Our target was a phosphopantetheine attachment protein from Paenibacillus elgii, and our starting design was a nanobody that lay against it with its framework face and CDR3 loop.

Here is the target: MLEERKDIRDSVLQILKEIISVDDAINRDDFLGEHGLDSIKAVSLIVSLEEHFDITFDDGELLFENFSSINNIQEMINKKFEDKSF

And the starting nanobody: QVQLQESGGGLVQAGGSLRLSCAASGRISDDFTMGWFRQAPGKEREFVAAVSLFDDVTYYADSVKGRFTISRDNAKNTVFLQMNSLKPEDTAVYYCAGFSFDPGDGGYYIKLYWGKGTQVTVSS

This is the structural model for those sequences.
């Protein structure tokens, strides 16, 4: 659980570094729009997250605010993994 | 509902050129954006280029900037990707993508549509 969450956060940050200019000091609640995450880059982020984590976001989950901070992104991914528990 | 159809893929030698087309049909919103992603074997799908159908602003991945040009035909909701100076590492399935940001409960929702993909193979 804790080790899994750190691995998810590290992967999210690495993906973000490929898309916008952020470093390891970014706060997990920082608004990514102020770090260069615009509409086009948000789509690129969604695609990269789906491919990397082998998940598919439902239409109701594609709310732009859900991808506006590292914490919001991590919560979306955690929920996808918890929903796969049967 | 939006449907996307790609064409123009094929086999080409390194240094050559190809032109991809993508036609959108169905109800297109005023703020619709169309573009291209690609996926090489064993790799994640990555962004290539896009153009906003509202204001014609274009976007490019760094890896293709200066070699690829995205353009559109306003009369037909069709976008084109002119690919010049092709390299073996450009080999991938190229997917047309369409997206918009629609208002709803809680904010703006991303509507994302995909074509079936067209293969581009660049031989050395």
């Amino acid at each position: 659980m804790l080790e899994e969450r750190k691995d998810i956060r590290d992967s999210v940050l690495q993906i973000l570094k490929e898309i916008i200019s952020v470093d390891d000091a970014i706060n997990r609640d920082d608004f990514l729009g102020e770090h260069g995450l615009d509409s086009i880059k948000a789509v690129s982020l969604i695609v990269s997250l789906e491919e990397h984590f082998d998940i598919t976001f439902d239409d109701g989950e594609l709310l732009f605010e859900n991808f506006s901070s590292i914490n919001n992104i991590q919560e979306m991914i955690n929920k996808k993994f918890e929903d796969k528990s049967f | 509902q939006v449907q996307l159809q790609e064409s123009g893929g094929g086999l080409v030698q390194a240094g050559g050129s190809l032109r991809l087309s993508c036609a959108a049909s169905g109800r297109i919103s005023d703020d619709f954006t169309m573009g291209w992603f690609r996926q090489a074997p064993g790799k994640e799908r990555e962004f290539v280029a896009a153009v906003s159908l509202f204001d014609d602003v274009t976007y490019y991945a760094d890896s293709v900037k200066g070699r690829f040009t995205i353009s559109r035909d306003n009369a037909k909701n069709t976008v084109f990707l002119q690919m010049n100076s092709l390299k073996p590492e450009d080999t991938a399935v190229y997917y047309c993508a369409g997206f918009s940001f629609d208002p709803g409960d809680g904010g703006y929702y991303i509507k994302l549509y995909w074509g079936k993909g067209t293969q581009v193979t660049v031989s050395s």

Every structure and binding effect here was computed, not measured. Numbering is sequential along each chain, with no antibody scheme, and residues are the nanobody's unless I assign them to the target.

Framework residues Phe37, Arg45 and Trp114 gathered around target Val47, while Gln39, Glu44 and Arg45 met target Glu51. Phe47, Tyr59 and Phe99 surrounded target Ile40. Along CDR3, Phe101 lay against target Ser39 and Phe64, and Tyr108 and Ile110 formed backbone-to-backbone hydrogen bonds with target Phe64 and Leu62, respectively. This was our first working design, the one to beat.

## Step 1: Positions 59, 101, 108 and 110

We began with Y59W, F101Q, Y108T and I110V, which came out about level in the prediction. Gln101 lost target Ser39 and Val110 lost target Ile46, but Thr108 added packing on target Phe64 and a backbone hydrogen bond to target Glu65. Perhaps these changes cancelled. We kept the starting design.

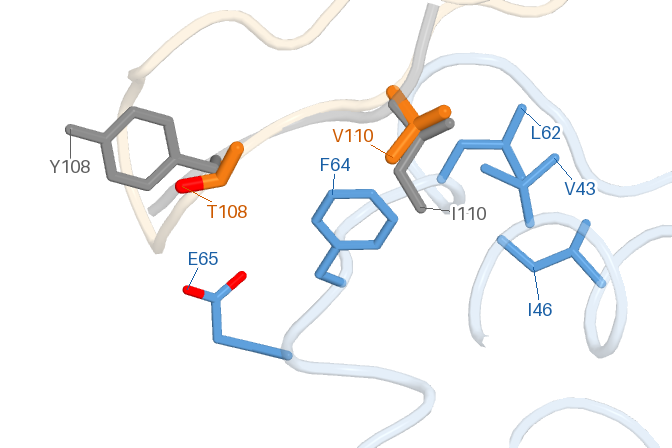
Y108T and I110V near target Leu62, Phe64 and Glu65, with old side chains gray, new ones orange and target residues blue. Throughout, dashed lines are the polar contacts of just the one model drawn; the text goes by what most predictions agree on, which may be fewer bonds.

## Step 2: Four CDR3 edits

F99G, F101L, Y108I and I110L were predicted to diminish binding. Glycine removed the ring that had covered target Ile40 and Val43, a plausible cost on such a hydrophobic patch. Leu110 moved toward target Ser39 and Ala42, and framework hydrogen bonds to target Glu51 and His52 disappeared.

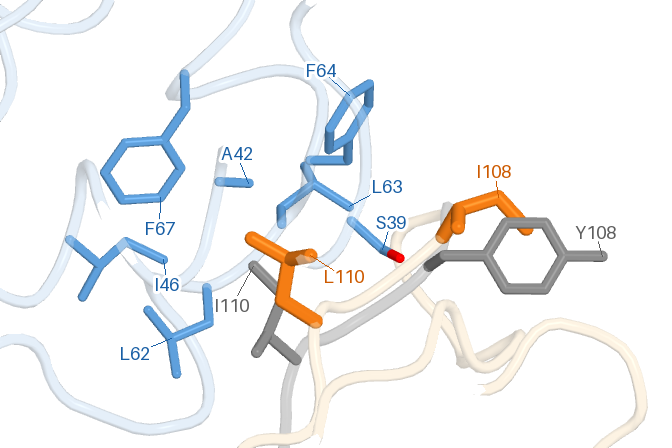
I110L and Y108I with target Ser39, Ala42, Leu62 and Phe64.

## Step 3: An amide and two aromatics

D31N, F101Y and Y109W gave a predicted gain. Tyr101 kept the old ring's contacts and added a hydrogen bond to the backbone of target Ser39. The broader Trp109 reached target Leu62 as well as Gly60 and Leu63. Asn31 made no lasting contact, so the aromatics seem the likelier contributors. All three edits entered the working design.

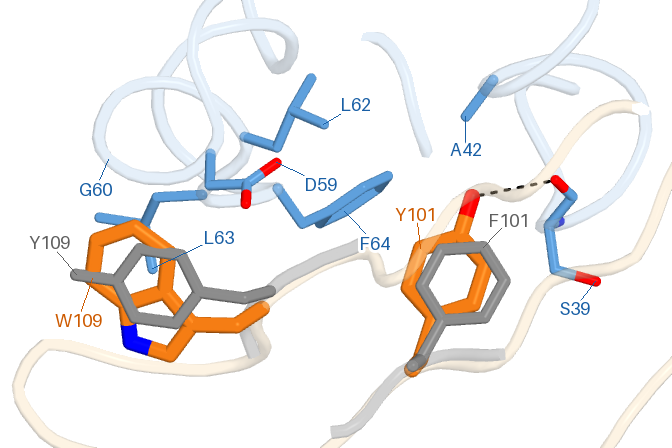
Y109W and F101Y with target Ser39, Gly60, Leu62 and Leu63.

## Step 4: Positions 59, 107 and 108

With Y59W, G107D and Y108F, the modelled interaction got much weaker. Positions 59 and 108 kept their contacts, while Leu112 lost target Val43. Asp107 now pressed against target Leu63, and placing a charge on that nonpolar side chain may have been costly.

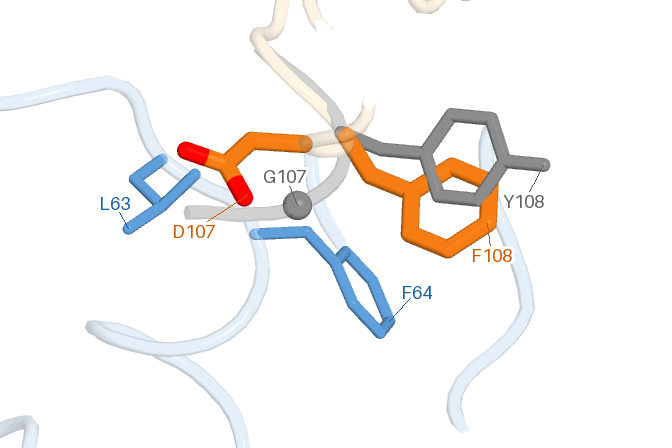
Y108F and G107D beside target Leu63 and Phe64.

## Step 5: Positions 59, 101, 108 and 112

Y59R, Y101F, Y108R and L112A came out far behind in the prediction. The nanobody adopted a different pose, with Arg59 hydrogen-bonding to target Ser44. Position 101 lost its bond to target Ser39, and neither Arg108 nor Ala112 held a steady contact.

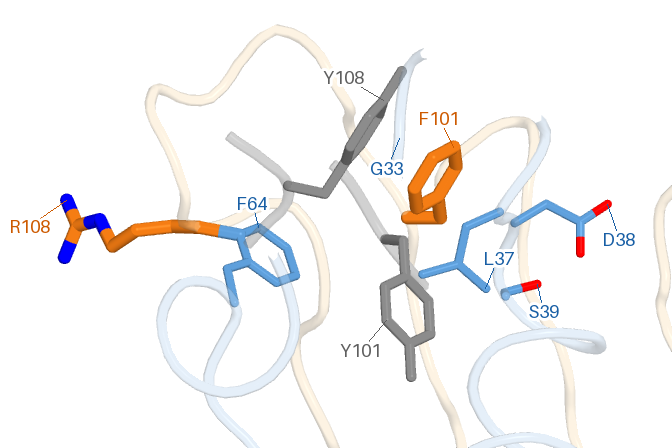
Y101F and Y108R near target Leu37, Asp38, Ser39 and Phe64, with the old binder laid onto the new pose.

## Step 6: Three hydrophobic side chains

T33I, F99W and Y108L left predicted binding about unchanged. Ile33 settled against target Ile40, Trp99 hydrogen-bonded to the backbone of target Ser39, and the Leu108 backbone bonded to target Glu65. The contacts don't explain why these additions brought no gain, and the working design stayed put.

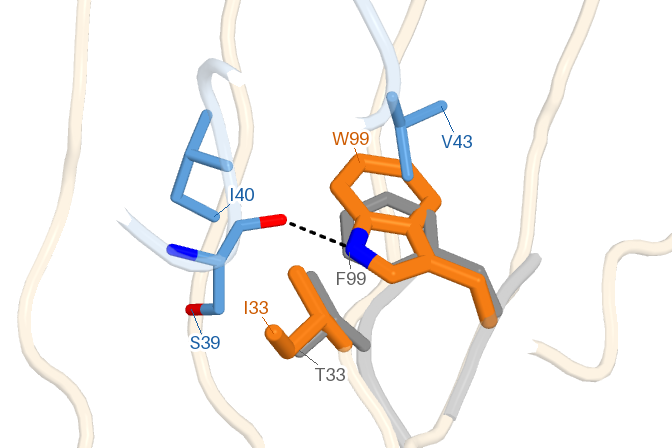
F99W and T33I with target Ser39, Ile40 and Val43.

## Step 7: Positions 59, 101, 106 and 110

Y59F, Y101A, G106K and I110V made the nanobody much less likely to bind, by the model. No reliable pose emerged, so we can reason only from the old contacts. Alanine removed the ring and hydroxyl with which Tyr101 had engaged target Phe64 and Ser39, which may have mattered.

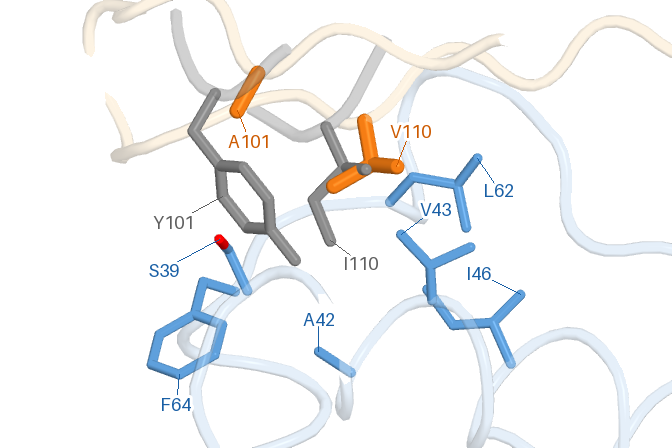
I110V and Y101A with target Ser39, Leu62 and Phe64.

## Step 8: Positions 59, 99, 106 and 110

Next came Y59F, F99Y, G106E and I110P, a large predicted loss. Again the nanobody could not be placed with confidence. Proline has no backbone NH, so one suspect is disruption of the pairing between position 110 and target Leu62.

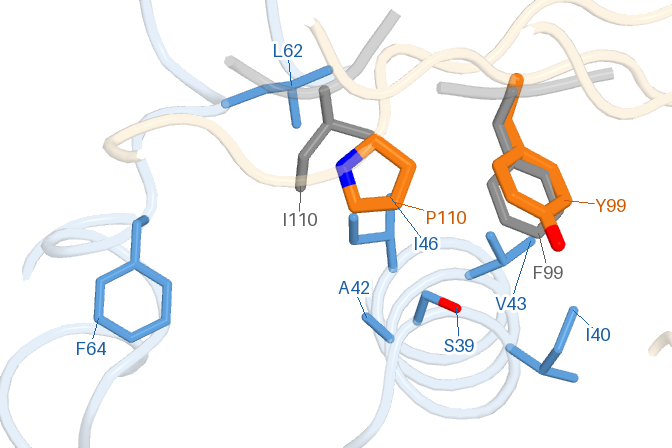
F99Y and I110P with target Ile40, Val43, Leu62 and Phe64.

## Step 9: Three polar side chains

T33K, F99H and Y101S were predicted to diminish binding sharply, leaving no trustworthy pose. The old residues had faced target Ile40, Val43 and Phe64, and more polar replacements probably suited that greasy surface poorly.

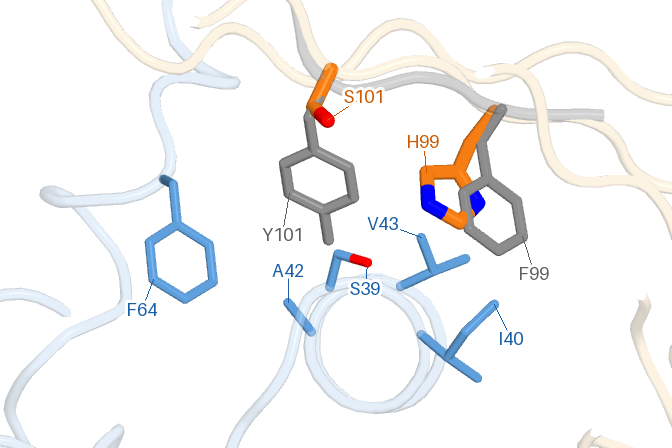
F99H and Y101S with target Ser39, Ile40, Val43 and Phe64.

## Step 10: Positions 59, 99 and 111

Y59G, F99W and K111R came out ahead in the prediction. Gly59 all but let go of target Ile40, while Ala50 gained contact with it and the larger Trp99 covered target Ile40 and Val43. Phe47 picked up target Ser44, though Phe37 and Ile110 each lost some packing, and Arg111 had no stable partner. Trading bulk at 59 for bulk at 99 may have improved the fit, but no edit was isolated. We carried all three forward.

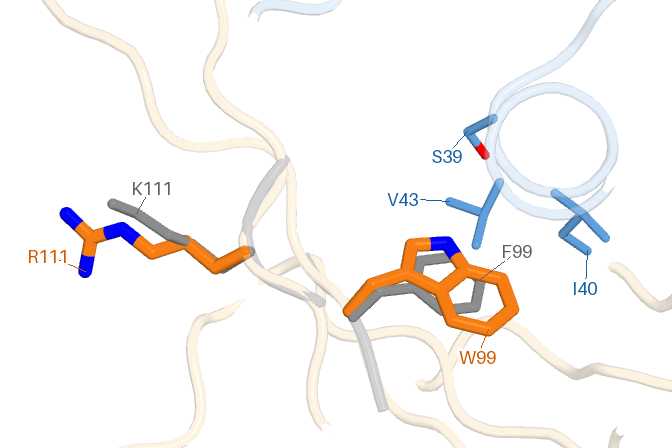
F99W and K111R with target Ser39, Ile40 and Val43.

## Step 11: Positions 59, 108 and 110

After G59K, Y108F and I110L, the modelled interaction was far weaker. Notice that Lys59 did gain a salt bridge with target Asp38. However, Leu110 lost target Phe64, position 108 lost the backbone bond it had by now formed to target Glu65, and Glu44 sat near the like charge of target Glu51. Those costs may have outweighed the bridge.

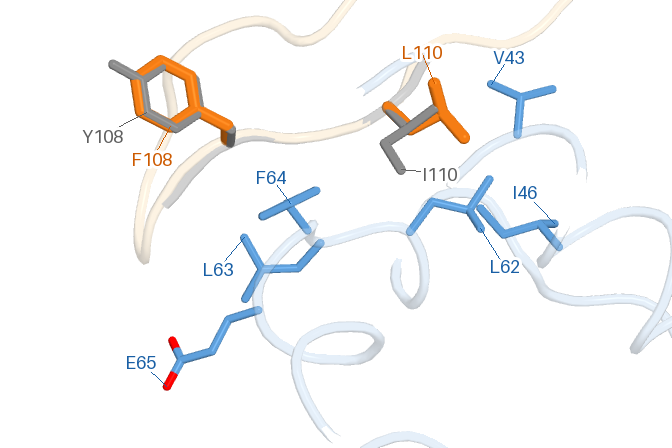
I110L and Y108F with target Val43, Leu62, Phe64 and Glu65.

## Step 12: Edits in all three loops

T33S, A50Q, G106P and Y108F produced a large predicted loss, with no dependable pose. Glutamine may have crowded target Ile40 where little Ala50 had fitted, or proline may have distorted CDR3. Both remain guesses.

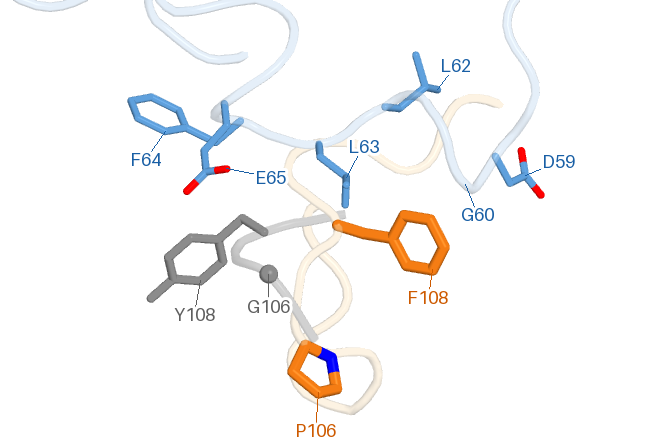
Y108F and G106P with target Leu63, Phe64 and Glu65.

## Step 13: Positions 56, 101, 102 and 108

D56G, Y101F, D102E and Y108P made little difference to the prediction and were not kept. Phe101 retained its packing without the hydrogen bond to target Ser39, and positions 56 and 102 stayed off the interface. Pro108 lost the bond to target Glu65 but packed against target Phe64 and preserved their backbone bond. Since proline cannot donate, that bond presumably used its carbonyl.

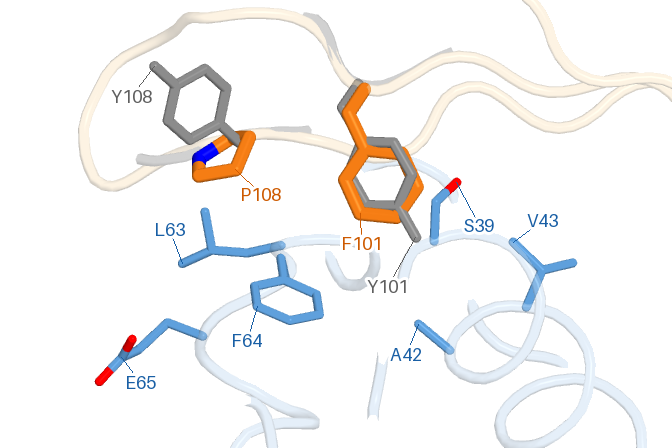
Y101F and Y108P with target Ser39, Phe64 and Glu65.

## Step 14: Positions 101, 107 and 108

Y101F, G107N and Y108G fell far behind in the prediction. Phe101 behaved as in the previous step, which directs suspicion toward the other edits. Asn107 brought a polar group against target Leu63. Gly108 kept the bond to target Phe64 but lost the one to target Glu65, and may have loosened the loop.

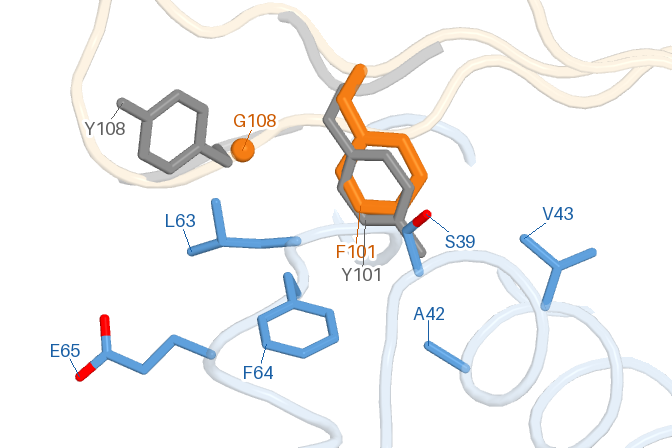
Y101F and Y108G with target Ser39, Leu63, Phe64 and Glu65.

## Step 15: Two leucines and a glycine

With G59L, Y101L and D105G, the design was less likely to bind, by the model. Leu59 gained packing on target Ile40 and Lys41, while Gly105 gave up a glancing contact with target Leu63. Leu101 still met target Ser39 and Phe64, but lacking both ring and hydrogen bond, it may have held them less well.

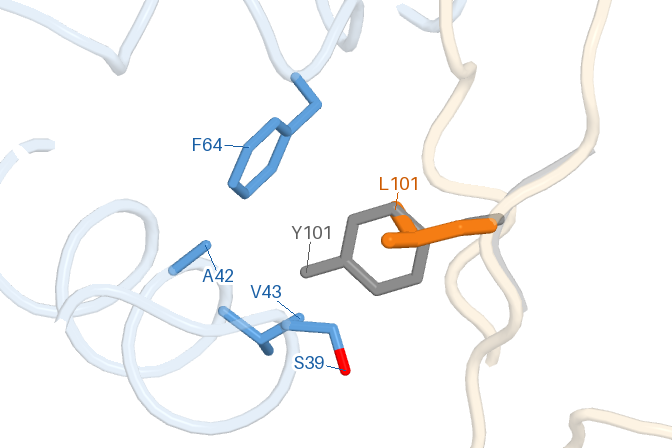
Y101L with target Ser39, Ala42, Val43 and Phe64.

## Step 16: Three isoleucines and a glutamine

T33I, S52I, G104I and G107Q were predicted to boost binding. Ile33 and Ile52 both packed against target Ile40, which their predecessors had grazed or missed, and Trp99 gained a hydrogen bond to the backbone of target Ser39. Gln107 lay on target Leu63, Ile104 found no steady partner, and Tyr108 lost its bond to target Glu65. A fuller hydrophobic enclosure of target Ile40 is a plausible explanation. All four edits joined the working design.

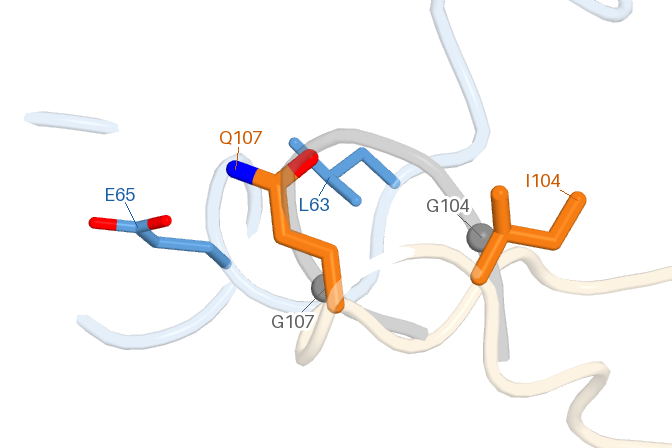
G107Q and G104I with target Leu63 and Glu65.

## Step 17: Four smaller side chains

I52V, Y108Q, I110T and L112V made the modelled interaction much weaker. The pose shifted, and positions 108 and 110 lost their backbone pairing with target Phe64 and Leu62, although Gln107 took over the former bond. Val52 still reached target Ile40, but Val112 only brushed target Val43. Smaller or more polar side chains may have failed to seat CDR3.

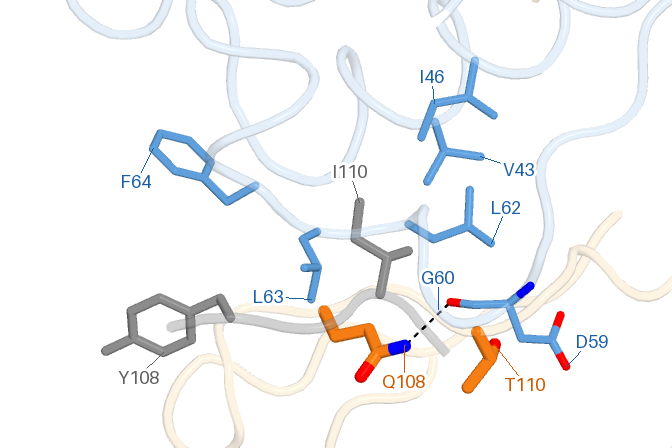
Y108Q and I110T with target Asp59, Leu62, Leu63 and Phe64.

## Step 18: Positions 107, 108 and 110

For Q107Y, Y108L and I110V, the result was a large predicted loss. Tyr107 still touched target Leu63, and the CDR3 backbone pairing survived. Val110 exchanged target Phe64 for target Ile46, and Arg45 lost its backbone bond to target Glu51. These modest changes don't readily explain so large a drop.

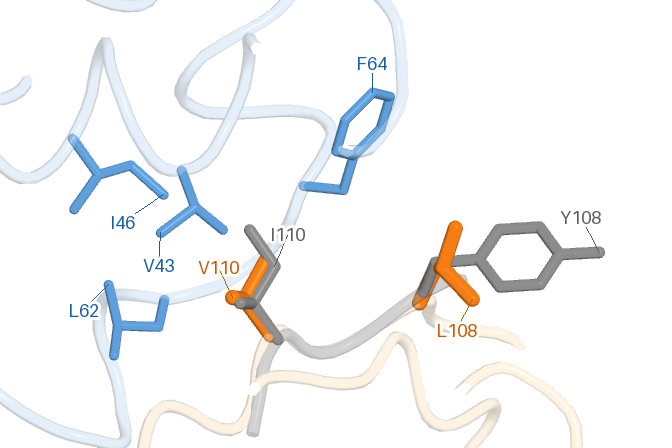
I110V and Y108L with target Ile46, Leu62 and Phe64.

## Step 19: Positions 59, 101, 108 and 109

G59Y, Y101F, Y108G and W109G left the nanobody far less likely to bind, by the model, and its placement was uncertain. Trp109 had covered target Gly60, Leu62 and Leu63. Removing it and its neighbouring ring probably cost both packing and loop rigidity.

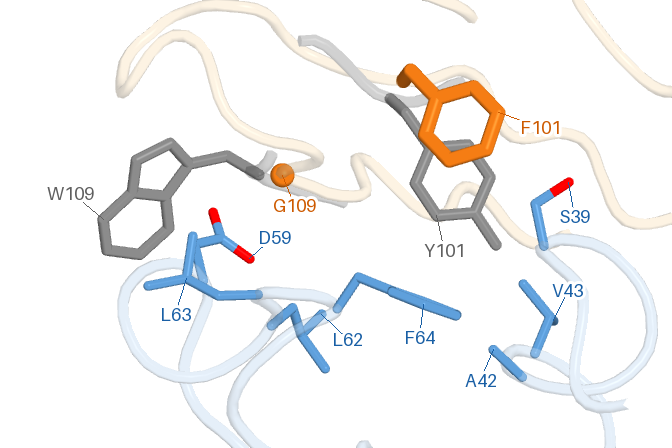
Y101F and W109G with target Ser39, Leu62, Leu63 and Phe64.

## The resulting design

The best design came from step 16 and stood far ahead of the start in the prediction, with a confidently modelled interface. It carried D31N, T33I, S52I, Y59G, F99W, F101Y, G104I, G107Q, Y109W and K111R.

Here is its sequence: QVQLQESGGGLVQAGGSLRLSCAASGRISDNFIMGWFRQAPGKEREFVAAVILFDDVTGYADSVKGRFTISRDNAKNTVFLQMNSLKPEDTAVYYCAGWSYDPIDGQYWIRLYWGKGTQVTVSS

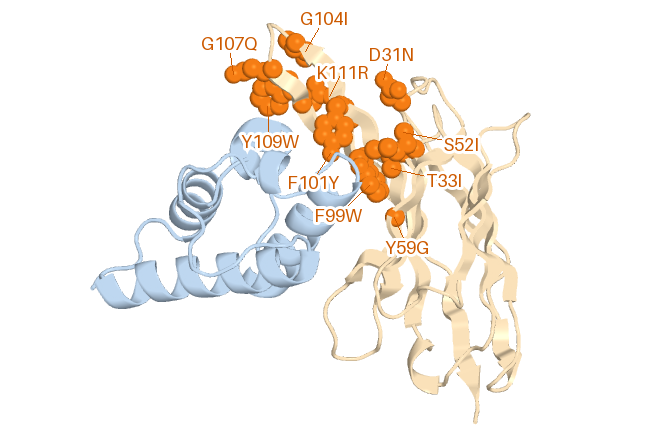
The whole final complex, with the target pale blue, the binder pale orange and side chains that differ from the start as orange spheres.

So what does this target want? Because edits came in groups, the lessons are inferences. The predictions favored a hydrophobic cup around target Ile40, built from Ile33, Phe47, Ala50, Ile52 and Trp99, with glycine at 59. Beside it, Phe37, Arg45, Leu112 and Trp114 covered the target helix from Val43 to Glu51.

In CDR3, they favored tyrosine at 101 against target Ser39, though phenylalanine was sometimes tolerated, and a broad aromatic at 109 over target Leu62 and Leu63. They also favored backbone pairing from 108 and 110 to target Phe64 and Leu62. Position 108 accepted several side chains, whereas isoleucine was safest at 110. Glutamine was retained at 107, but touching target Leu63 from there was no guarantee of a gain.

The predictions argued against combinations that stripped the ring from 99 or 109, put tiny residues at 101 or glycine at 108, set proline or threonine at 110, or brought charges against target Ile40 and Leu63.